# Side-chain swaps in a minibinder against a bacterial pyrophosphokinase

The target was bacterial 2-amino-4-hydroxy-6-hydroxymethyldihydropteridine pyrophosphokinase.

Target sequence: MTEAEYSCLDHVSGIISYIGIGSNLGNPVEMCLDAVRRIASVDGIALLRCSSLYRTEPFGLKNQDWFVNAVAEVRTSLSARKLLQTLMQIEREMGRVREIHWGPRVIDLDILLFGQEVIKEDDLVIPHPELHKRRFVLVPLNELASYAIHPAFGVSVKGLMQRLQDDSRVERISIT

Starting binder: QDDDDDDDLADLVNRAIQLIIEAQRIMRSDDSIAERLRRLRRFRRRVREDDNPLLYLVYNDITSYITRLEREL

Predicted starting complex, target first:
Amino acid sequence: MTEAEYSCLDHVSGIISYIGIGSNLGNPVEMCLDAVRRIASVDGIALLRCSSLYRTEPFGLKNQDWFVNAVAEVRTSLSARKLLQTLMQIEREMGRVREIHWGPRVIDLDILLFGQEVIKEDDLVIPHPELHKRRFVLVPLNELASYAIHPAFGVSVKGLMQRLQDDSRVERISIT
Amino acid sequence: QDDDDDDDLADLVNRAIQLIIEAQRIMRSDDSIAERLRRLRRFRRRVREDDNPLLYLVYNDITSYITRLEREL
Repeated sequence: MTEAEYSCLDHVSGIISYIGIGSNLGNPVEMCLDAVRRIASVDGIALLRCSSLYRTEPFGLKNQDWFVNAVAEVRTSLSARKLLQTLMQIEREMGRVREIHWGPRVIDLDILLFGQEVIKEDDLVIPHPELHKRRFVLVPLNELASYAIHPAFGVSVKGLMQRLQDDSRVERISIT
Repeated sequence: QDDDDDDDLADLVNRAIQLIIEAQRIMRSDDSIAERLRRLRRFRRRVREDDNPLLYLVYNDITSYITRLEREL
């Protein structure tokens, strides 16, 4: 075997990305799992891990149903823009297949991190602007990647958790 | 009290996620079409026999992929 052949066997192509997943409609546990399955099925995406599912207190309006949130860790050969477009398509397919036309979305899918890239475009902002502000993002992300660095702030996910002023409840689902 | 009746939902979800990852690995392996079919059919039988109600999604996905591979033979 040549050096190149051994390198191919050891290679891991693509960029590590973290995708936020959330639902508070229908059966939100099943919806989050279906989203994970759909993400894993995309050419150019390899699902590596998924956090626990969490029940999370709605941000803002207190009389909404609680969300189920999770984070998926993927390796992807897609560009950040193609990944965004793919996630938006999954959101549409899940909303259109299971709900009435133009109804509320069944699932929310967000790019939290995309390697160490910092992107600030009108419809594509990475790291996600809410990443450092919300327990429902940071808790499941910290489960997977506590030492990952936020490339705009230079602070680890664990460090962001320690600075967080969001007191909303986030409960891992295994309790029930 | 309720542990036996409910099965820990976290365990059911974790098991489903692990099966999604395993299916993905088989589908994307360098195996021949025939070998991937053999592995996927065995894997699908294992999924069908699992007592996890969340696995219908995984089962259906594997079935669709098997059908696609069969057309390529």

All structures and outcomes here were computed, not measured.

## The binder's second helix

The first variant was p.Ala16Met/p.Ile20Gln/p.Arg28Leu. In the starting binder, Ala16 grazed target Leu33, Ile20 rested on target Arg37, and Arg28 hydrogen-bonded to the backbone of target Ala40, Val42 and Ile45. Predicted binding was severely impaired. The variant had no reliable placement, leaving no contacts to explain why.

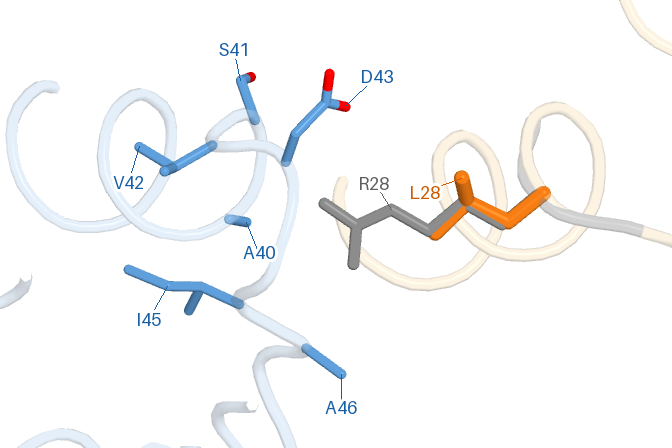
The p.Arg28Leu swap laid onto the earlier pose near target Ala40, Val42 and Ile45, with the old side chain gray, the new one orange and target residues blue. The close-ups each come from a single predicted structure, whose polar contacts are dashed; the text goes by what most predictions agree on, which may be fewer bonds.

Next came p.Ala10Arg/p.Val13Ile/p.Ala16Asn/p.Ile17Met. Ala10 had touched target Ser174, Val13 target Leu53, Ala16 target Leu33 (lightly), and Ile17 target Leu33 and Cys50. The swaps greatly destabilized the modelled complex. No convincing pose emerged, though reshaping neighboring side chains on a hydrophobic patch may have spoiled the fit.

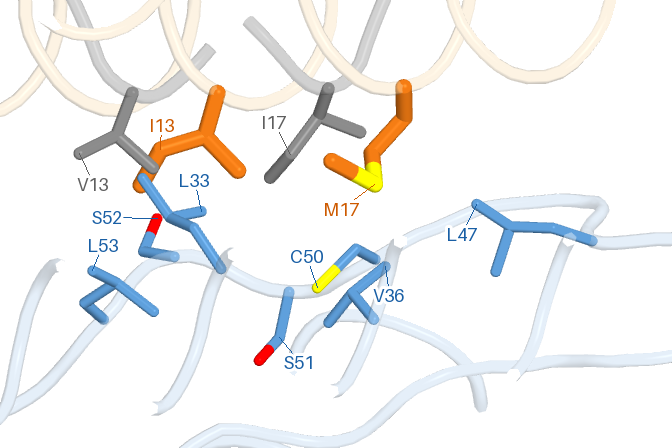
The p.Val13Ile and p.Ile17Met swaps beside target Leu33, Cys50 and Leu53.

## The first and fourth helices

In p.Leu9Phe/p.Leu57Ile/p.Val58Leu/p.Asp61Ser, the outgoing Leu9 lay against target Ile173 and Leu57 against target Asp34. Val58 skimmed target Arg37, with which Asp61 formed a salt bridge. The variant was predicted to be weaker than the working design, still the starting binder. Phe9 reached target Val29, Ile173 and Ile175, and the other three new residues touched target Arg37, but the salt bridge was gone. Extra contact evidently did not guarantee a better fit.

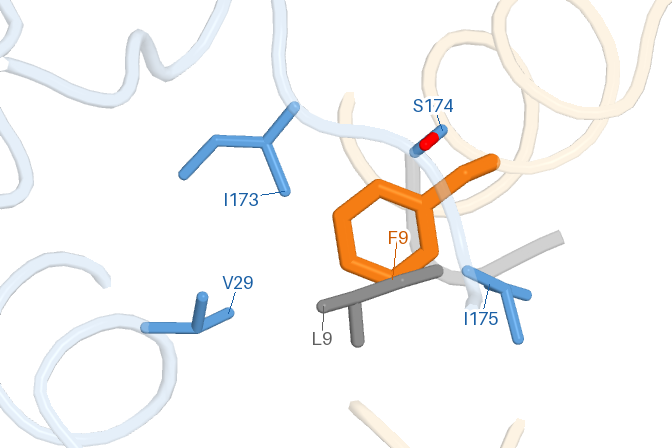
The p.Leu9Phe swap with target Val29, Ile173 and Ile175.

The variant p.Asp4His/p.Leu9Lys/p.Ala16Val/p.Val58Ala replaced Asp4, which had no lasting contact, Leu9 on target Ile173, and Ala16 and Val58, which brushed target Leu33 and Arg37 respectively. This binder was expected to bind more tightly, and it became the working design.

Of the new residues, only Val16 made steady contact, against target Leu33. Elsewhere, binder Asp8 and Asp11 formed salt bridges with target Arg172, and Asp11 met target Ser174. Binder Tyr56 lost its hydrogen bond to target Glu30, and Asp61 its salt bridge to target Arg37. Better seating on target Leu33 and the target's C-terminal end may have outweighed those losses, though no single swap could be credited.

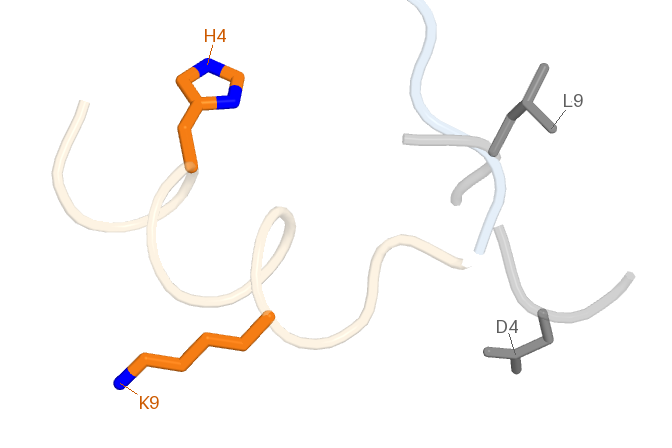
The p.Leu9Lys and p.Asp4His swaps, with the old binder laid onto the new pose and no target residue close enough to draw.

## Along the target's Leu33 helix and C-terminal end

Before p.Leu12Met/p.Arg28Gly/p.Leu57Asp, Leu12 packed against target Ile175 and shared a backbone hydrogen bond with it. Arg28 held the target backbone around Val42, and Leu57 covered target Leu33, Asp34 and Arg37. Computed binding was badly impaired, and the binder shifted. Met12 kept the old contacts, while Gly28 made none. Asp57 paired with target Arg37 but left target Leu33, as did binder Leu54. The new charge pair probably could not replace that hydrophobic cover.

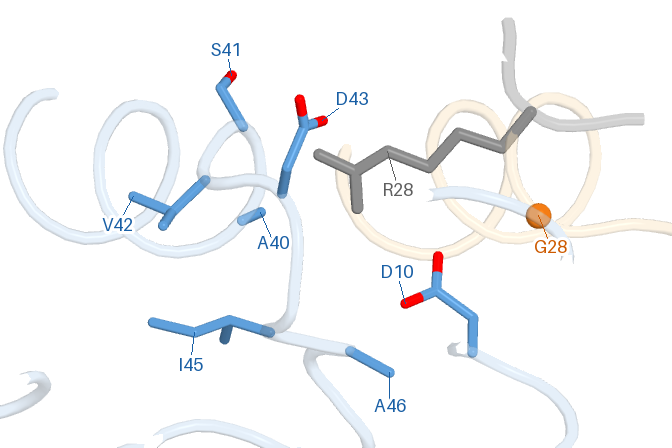
The p.Arg28Gly swap near target Ala40, Val42 and Ile45.

With p.Val13Ile/p.Ile20Leu/p.Tyr65Ala, the residues replaced were Val13 on target Leu53 and Ile175, Ile20 on target Arg37, and Tyr65, which grazed target Ala40 and Ser41. The predicted complex was strongly destabilized. Ile13 added target Val29, Leu20 stayed on target Arg37, Ala65 fell out of reach, and binder Asp11 lost its salt bridge to target Arg172. These modest changes did not readily explain so large a drop.

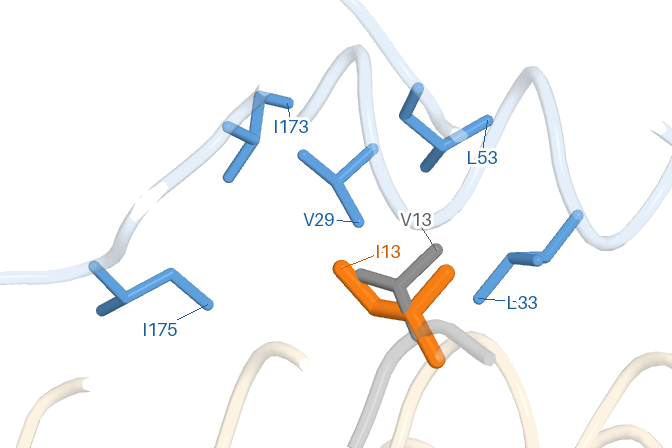
The p.Val13Ile swap among target Val29, Leu53 and Ile175.

Then came p.Asp7Glu/p.Asp11Glu/p.Leu55Met. Asp7 and Leu55 had no stable contacts, whereas Asp11 engaged target Arg172, Ser174 and the backbone of Ile175. This variant was predicted to be far weaker than the working design. The pose moved: Glu7 met target Ile173, Glu11 and Met55 held nothing, and binder Leu12 let go of target Ile175. Glutamate kept the charge, but its extra length may have misplaced the carboxylate.

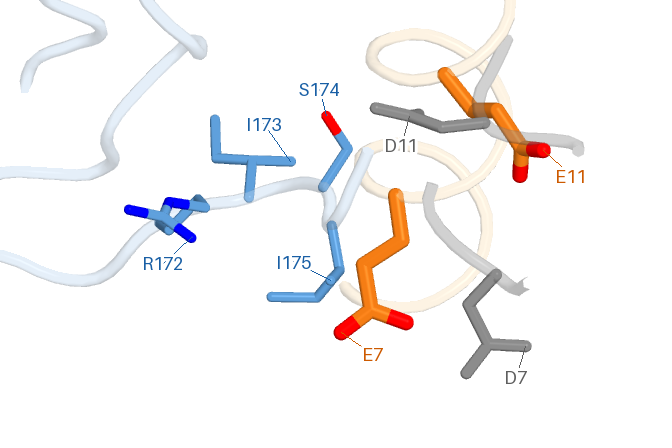
The p.Asp11Glu and p.Asp7Glu swaps along target Arg172 to Ile175.

## Around target Val36 and Arg37

In p.Ala10Asp/p.Ile20Phe/p.Asn60Lys, Ala10 had only brushed target Ile175 and Thr176, Ile20 had leaned on target Arg37, and Asn60 had no steady partner. The new binder was predicted to hold the target more tightly, so it took over as the working design.

Phe20 spread across target Leu33, Val36 and Arg37, and binder Ile17 also reached target Val36, although Val16 eased off target Leu33. Asp10 stayed peripheral, and Lys60 lay against target Arg37 despite their like charges. The flat ring plausibly covered this hydrophobic surface better than isoleucine had, but its effect was not isolated.

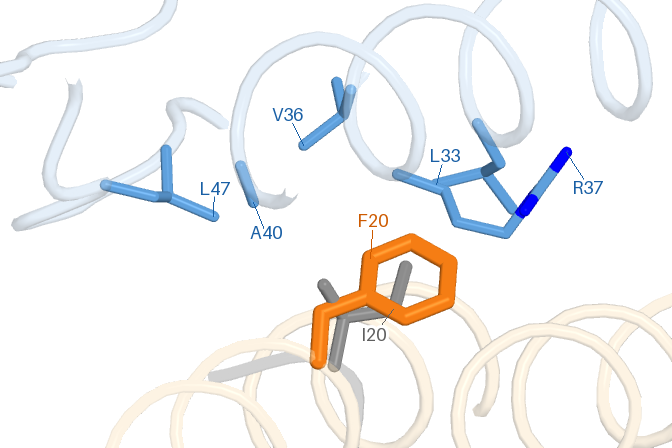
The p.Ile20Phe swap with target Leu33, Val36 and Arg37.

The next variant was p.Val16Ile/p.Phe20Ser/p.Pro53Leu/p.Leu57Tyr. Val16 and Pro53 lightly touched target Leu33 and Glu30 respectively, Phe20 spanned target Leu33, Val36 and Arg37, and Leu57 sat on target Leu33 and Asp34. Modelled binding was heavily impaired, with no dependable pose. Serine could hardly have covered the ring's footprint, and tyrosine may have been too bulky at position 57.

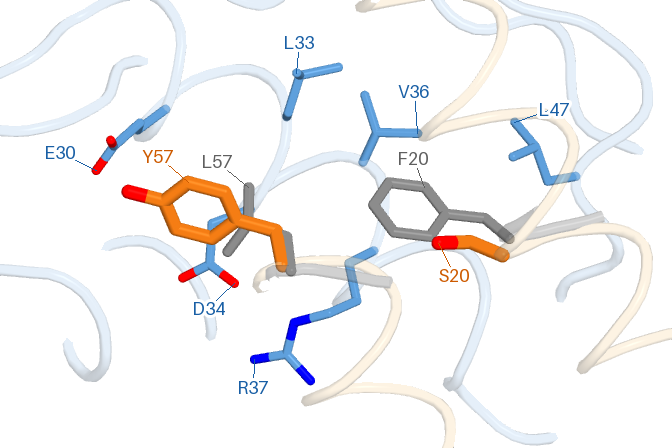
The p.Leu57Tyr and p.Phe20Ser swaps laid onto the earlier pose near target Leu33, Asp34, Val36 and Arg37.

In p.Lys9Leu/p.Tyr56Lys/p.Leu57His, only the outgoing Leu57 had steady contacts, with target Leu33 and Asp34. The swaps sharply destabilized the computed complex. Leu9 regained target Ile173 and Lys56 formed a salt bridge with target Glu30, but His57 held nothing. The binder shifted, and its Asp11 and Leu12 lost their hydrogen bonds to target Ile175. Losing leucine's packing at position 57 may have helped unseat it.

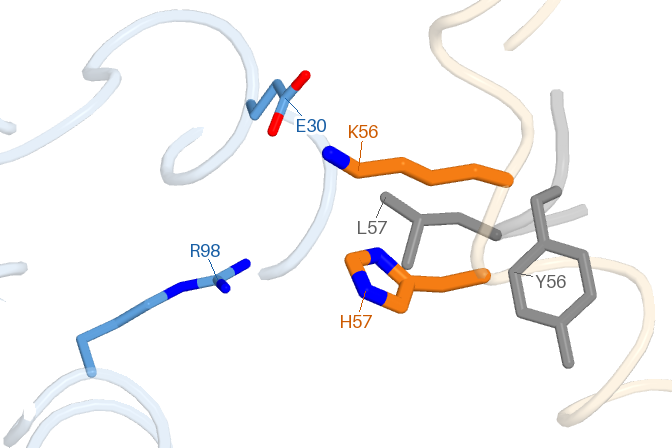
The p.Leu57His and p.Tyr56Lys swaps, with the old binder laid onto the new pose and target Glu30 and Arg98 drawn.

## The target's loop and strand from Val42 to Leu47

The swaps p.Leu12Phe/p.Gln24Phe/p.Arg28Glu/p.Arg68Asn involved Leu12 on target Ile175, Arg28 on the target backbone around Val42, and Arg68, salt-bridged to target Asp43. Gln24 packed against target Ala46 and Leu47 and hydrogen-bonded to the latter's backbone. The prediction was much weaker than for the working design, and no credible pose was found. Phenylalanine could not supply Gln24's hydrogen bond, and Glu28 may have been repelled by backbone carbonyls and target Asp43.

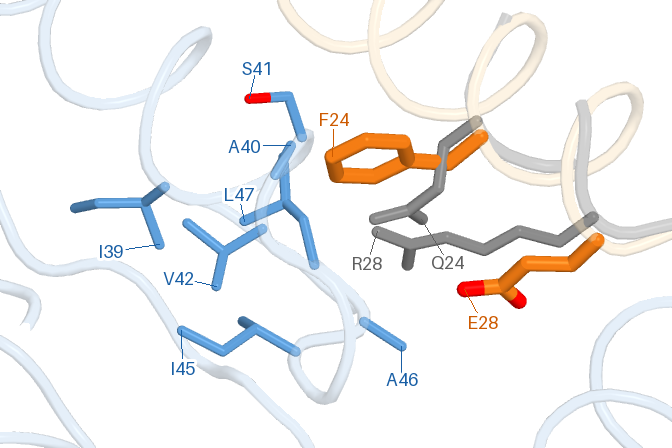
The p.Arg28Glu and p.Gln24Phe swaps laid onto the earlier pose near target Ala40, Val42, Ile45 and Leu47.

Before p.Asp10Asn/p.Phe20Glu/p.Arg28Lys/p.Arg68Lys, Asp10 skimmed target Ile175 and Thr176, Phe20 covered target Leu33, Val36 and Arg37, Arg28 bonded to the target backbone, and Arg68 paired with target Asp43. This binder was expected to bind far less tightly. Asn10 and Lys28 preserved the old contacts, but Glu20 kept only target Arg37, Lys68 lost the salt bridge, and binder Gln24 lost its hydrogen bond. A carboxylate was probably a poor substitute for a ring on hydrophobic surface.

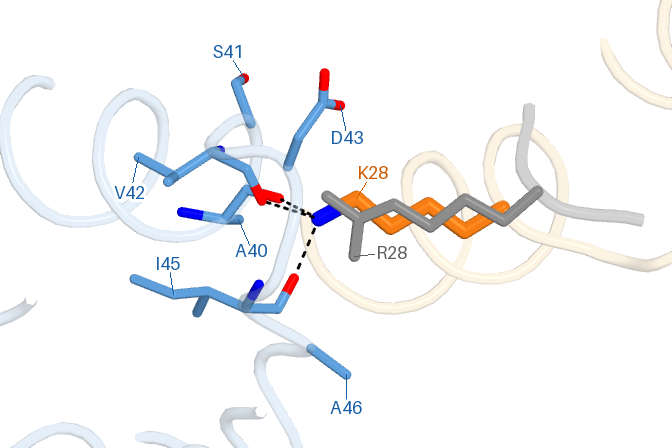
The p.Arg28Lys swap near target Ala40, Val42 and Ile45.

With p.His4Ser/p.Asp8Gln/p.Arg28Leu, the residues exchanged were His4, which brushed target Arg172, Asp8, salt-bridged to that arginine, and Arg28, bonded to target Ala40, Val42 and Ile45. Predicted binding was essentially preserved, and the working design stayed as it was. Ser4 made no contact, Gln8 only grazed target Arg172, and Leu28 only grazed target Ala46. The salt bridge and Arg28's hydrogen bonds thus seemed dispensable here, perhaps because water could satisfy those groups instead. That cast doubt on Arg28 as the cause of earlier losses.

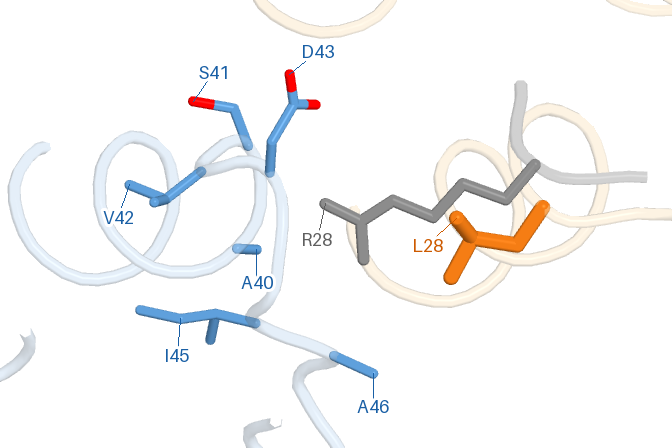
The p.Arg28Leu swap beside target Ala40, Val42, Ile45 and Ala46.

## Across the binder's contact face

Next was p.Asp10Gln/p.Leu12Tyr/p.Phe20Trp/p.Arg28Tyr. Asp10 had brushed target Ile175, which Leu12 gripped, while Phe20 lay over target Leu33, Val36 and Arg37, and Arg28 bonded around target Val42. The modelled complex was greatly destabilized and the pose shifted. Gln10 hydrogen-bonded to target Glu143, neither tyrosine held a contact, and Trp20 traded target Val36 for Asp34. Binder Ile17 left target Cys50, suggesting that the larger rings had displaced the helix.

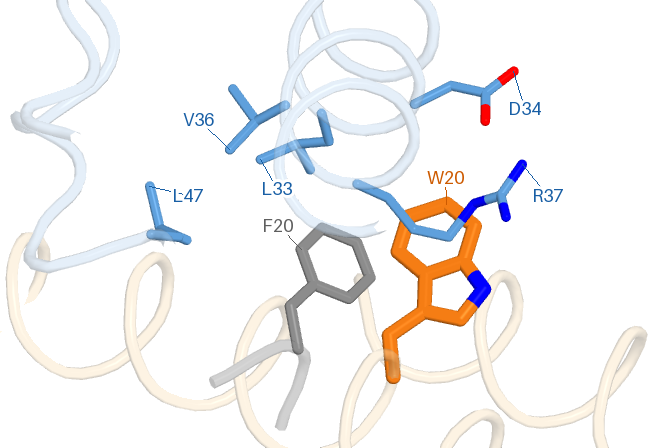
The p.Phe20Trp swap with target Leu33, Asp34, Val36 and Arg37.

In p.His4Asp/p.Gln24Ile/p.Asp61Gln, His4 had grazed target Arg172, Gln24 had engaged target Ala46 and Leu47, and Asp61 had rested on target Arg37. The variant was computed to be far weaker than the working design. Asp4 made no contact, Gln61 stayed on target Arg37, and Ile24 touched only target Ala40. Binder Ile17 and Phe20 both lost target Val36, so Gln24's hydrogen bond may have helped position the whole helix.

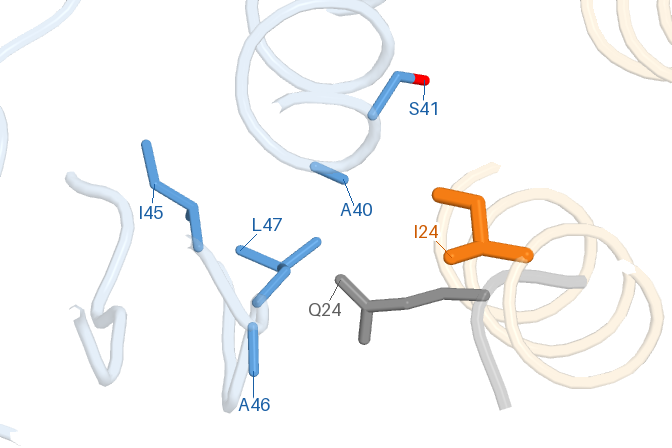
The p.Gln24Ile swap near target Ala40, Ala46 and Leu47.

The swaps p.Asp10Ile/p.Arg28Tyr/p.Leu57Asn removed Asp10 from the edge of target Ile175 and Thr176, Arg28 from the target backbone around Val42, and Leu57 from target Leu33 and Asp34. This binder was predicted to bind much less tightly and had no trustworthy pose. Polar asparagine at position 57 was a reasonable suspect, given the other variants there.

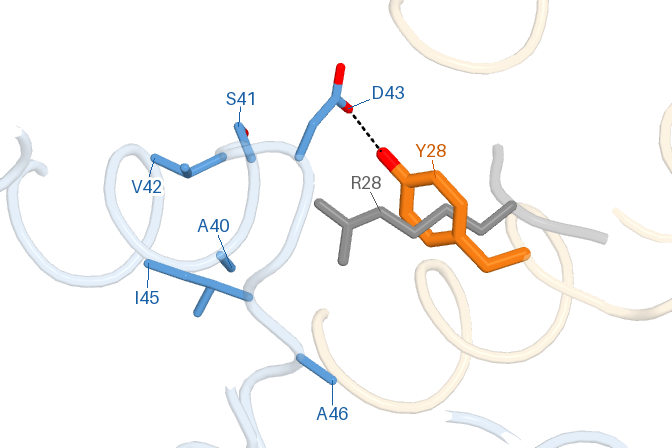
The p.Arg28Tyr swap near target Ala40, Val42 and Ile45.

In p.Leu12Phe/p.Gln24Met/p.Leu54Asn, the original Leu12 held target Ile175, Gln24 held target Ala46 and Leu47, and Leu54 packed against target Val29, Glu30 and Leu33. Predicted binding was severely impaired, again without a reliable pose. Methionine lacked glutamine's hydrogen-bonding amide and asparagine lacked leucine's hydrophobic surface, so either could have contributed, as could the bulkier Phe12.

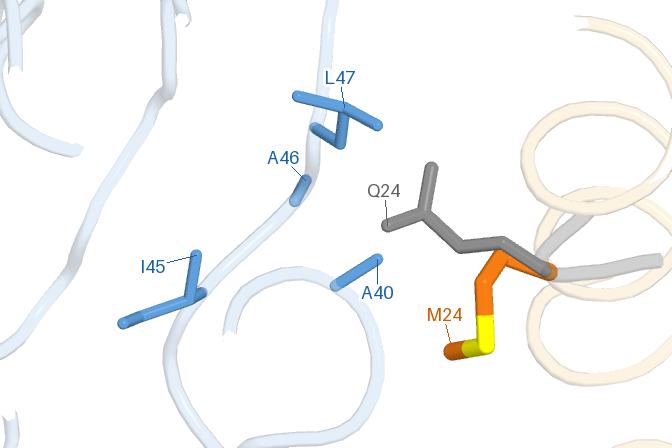
The p.Gln24Met swap near target Ala40, Ala46 and Leu47.

## The whole interface

The best design overall carried p.Asp4His/p.Leu9Lys/p.Ala10Asp/p.Ala16Val/p.Ile20Phe/p.Val58Ala/p.Asn60Lys. It was predicted to bind better than the starting binder, with a confidently modelled interface.

Final binder: QDDHDDDDKDDLVNRVIQLFIEAQRIMRSDDSIAERLRRLRRFRRRVREDDNPLLYLAYKDITSYITRLEREL

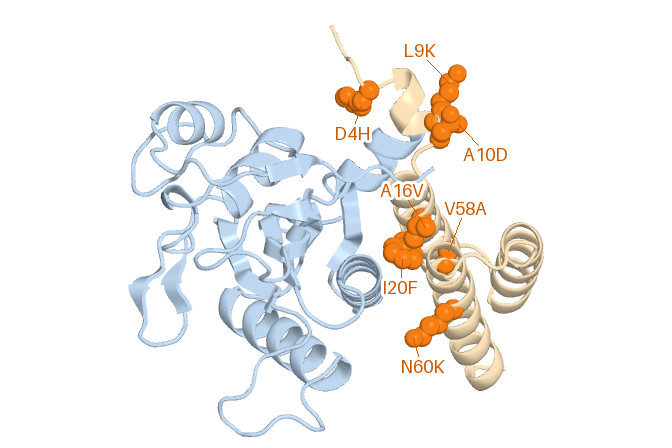
The final complex, with the target pale blue, the binder pale orange and side chains that differ from the start as orange spheres.

The predictions favored hydrophobic cover for target Leu33 and its surroundings, supplied by binder Val13, Ile17, Phe20, Leu54 and Leu57. Phenylalanine appeared to suit position 20, where it spanned target Leu33, Val36 and Arg37, while variants with serine, glutamate or tryptophan there scored much worse. Every variant that replaced Leu57 also fell behind.

They also favored hydrogen bonds to the target backbone on either side of that patch. On one side, binder Asp11 and the backbone of Leu12 bonded to target Ile175. On the other, binder Gln24 bonded to target Leu47, with Ile21 packed alongside. Binder Arg68 added a salt bridge to target Asp43, whereas binder Asp8 and Arg28 looked replaceable in at least one combination.

Since swaps always came in groups, each preference remained an inference. On that basis, the predictions argued against aromatic rings at binder position 12, hydrophobic replacements for Gln24, a longer acid at 11, and polar side chains at 20, 54 or 57, even when the variant gained a salt bridge in return.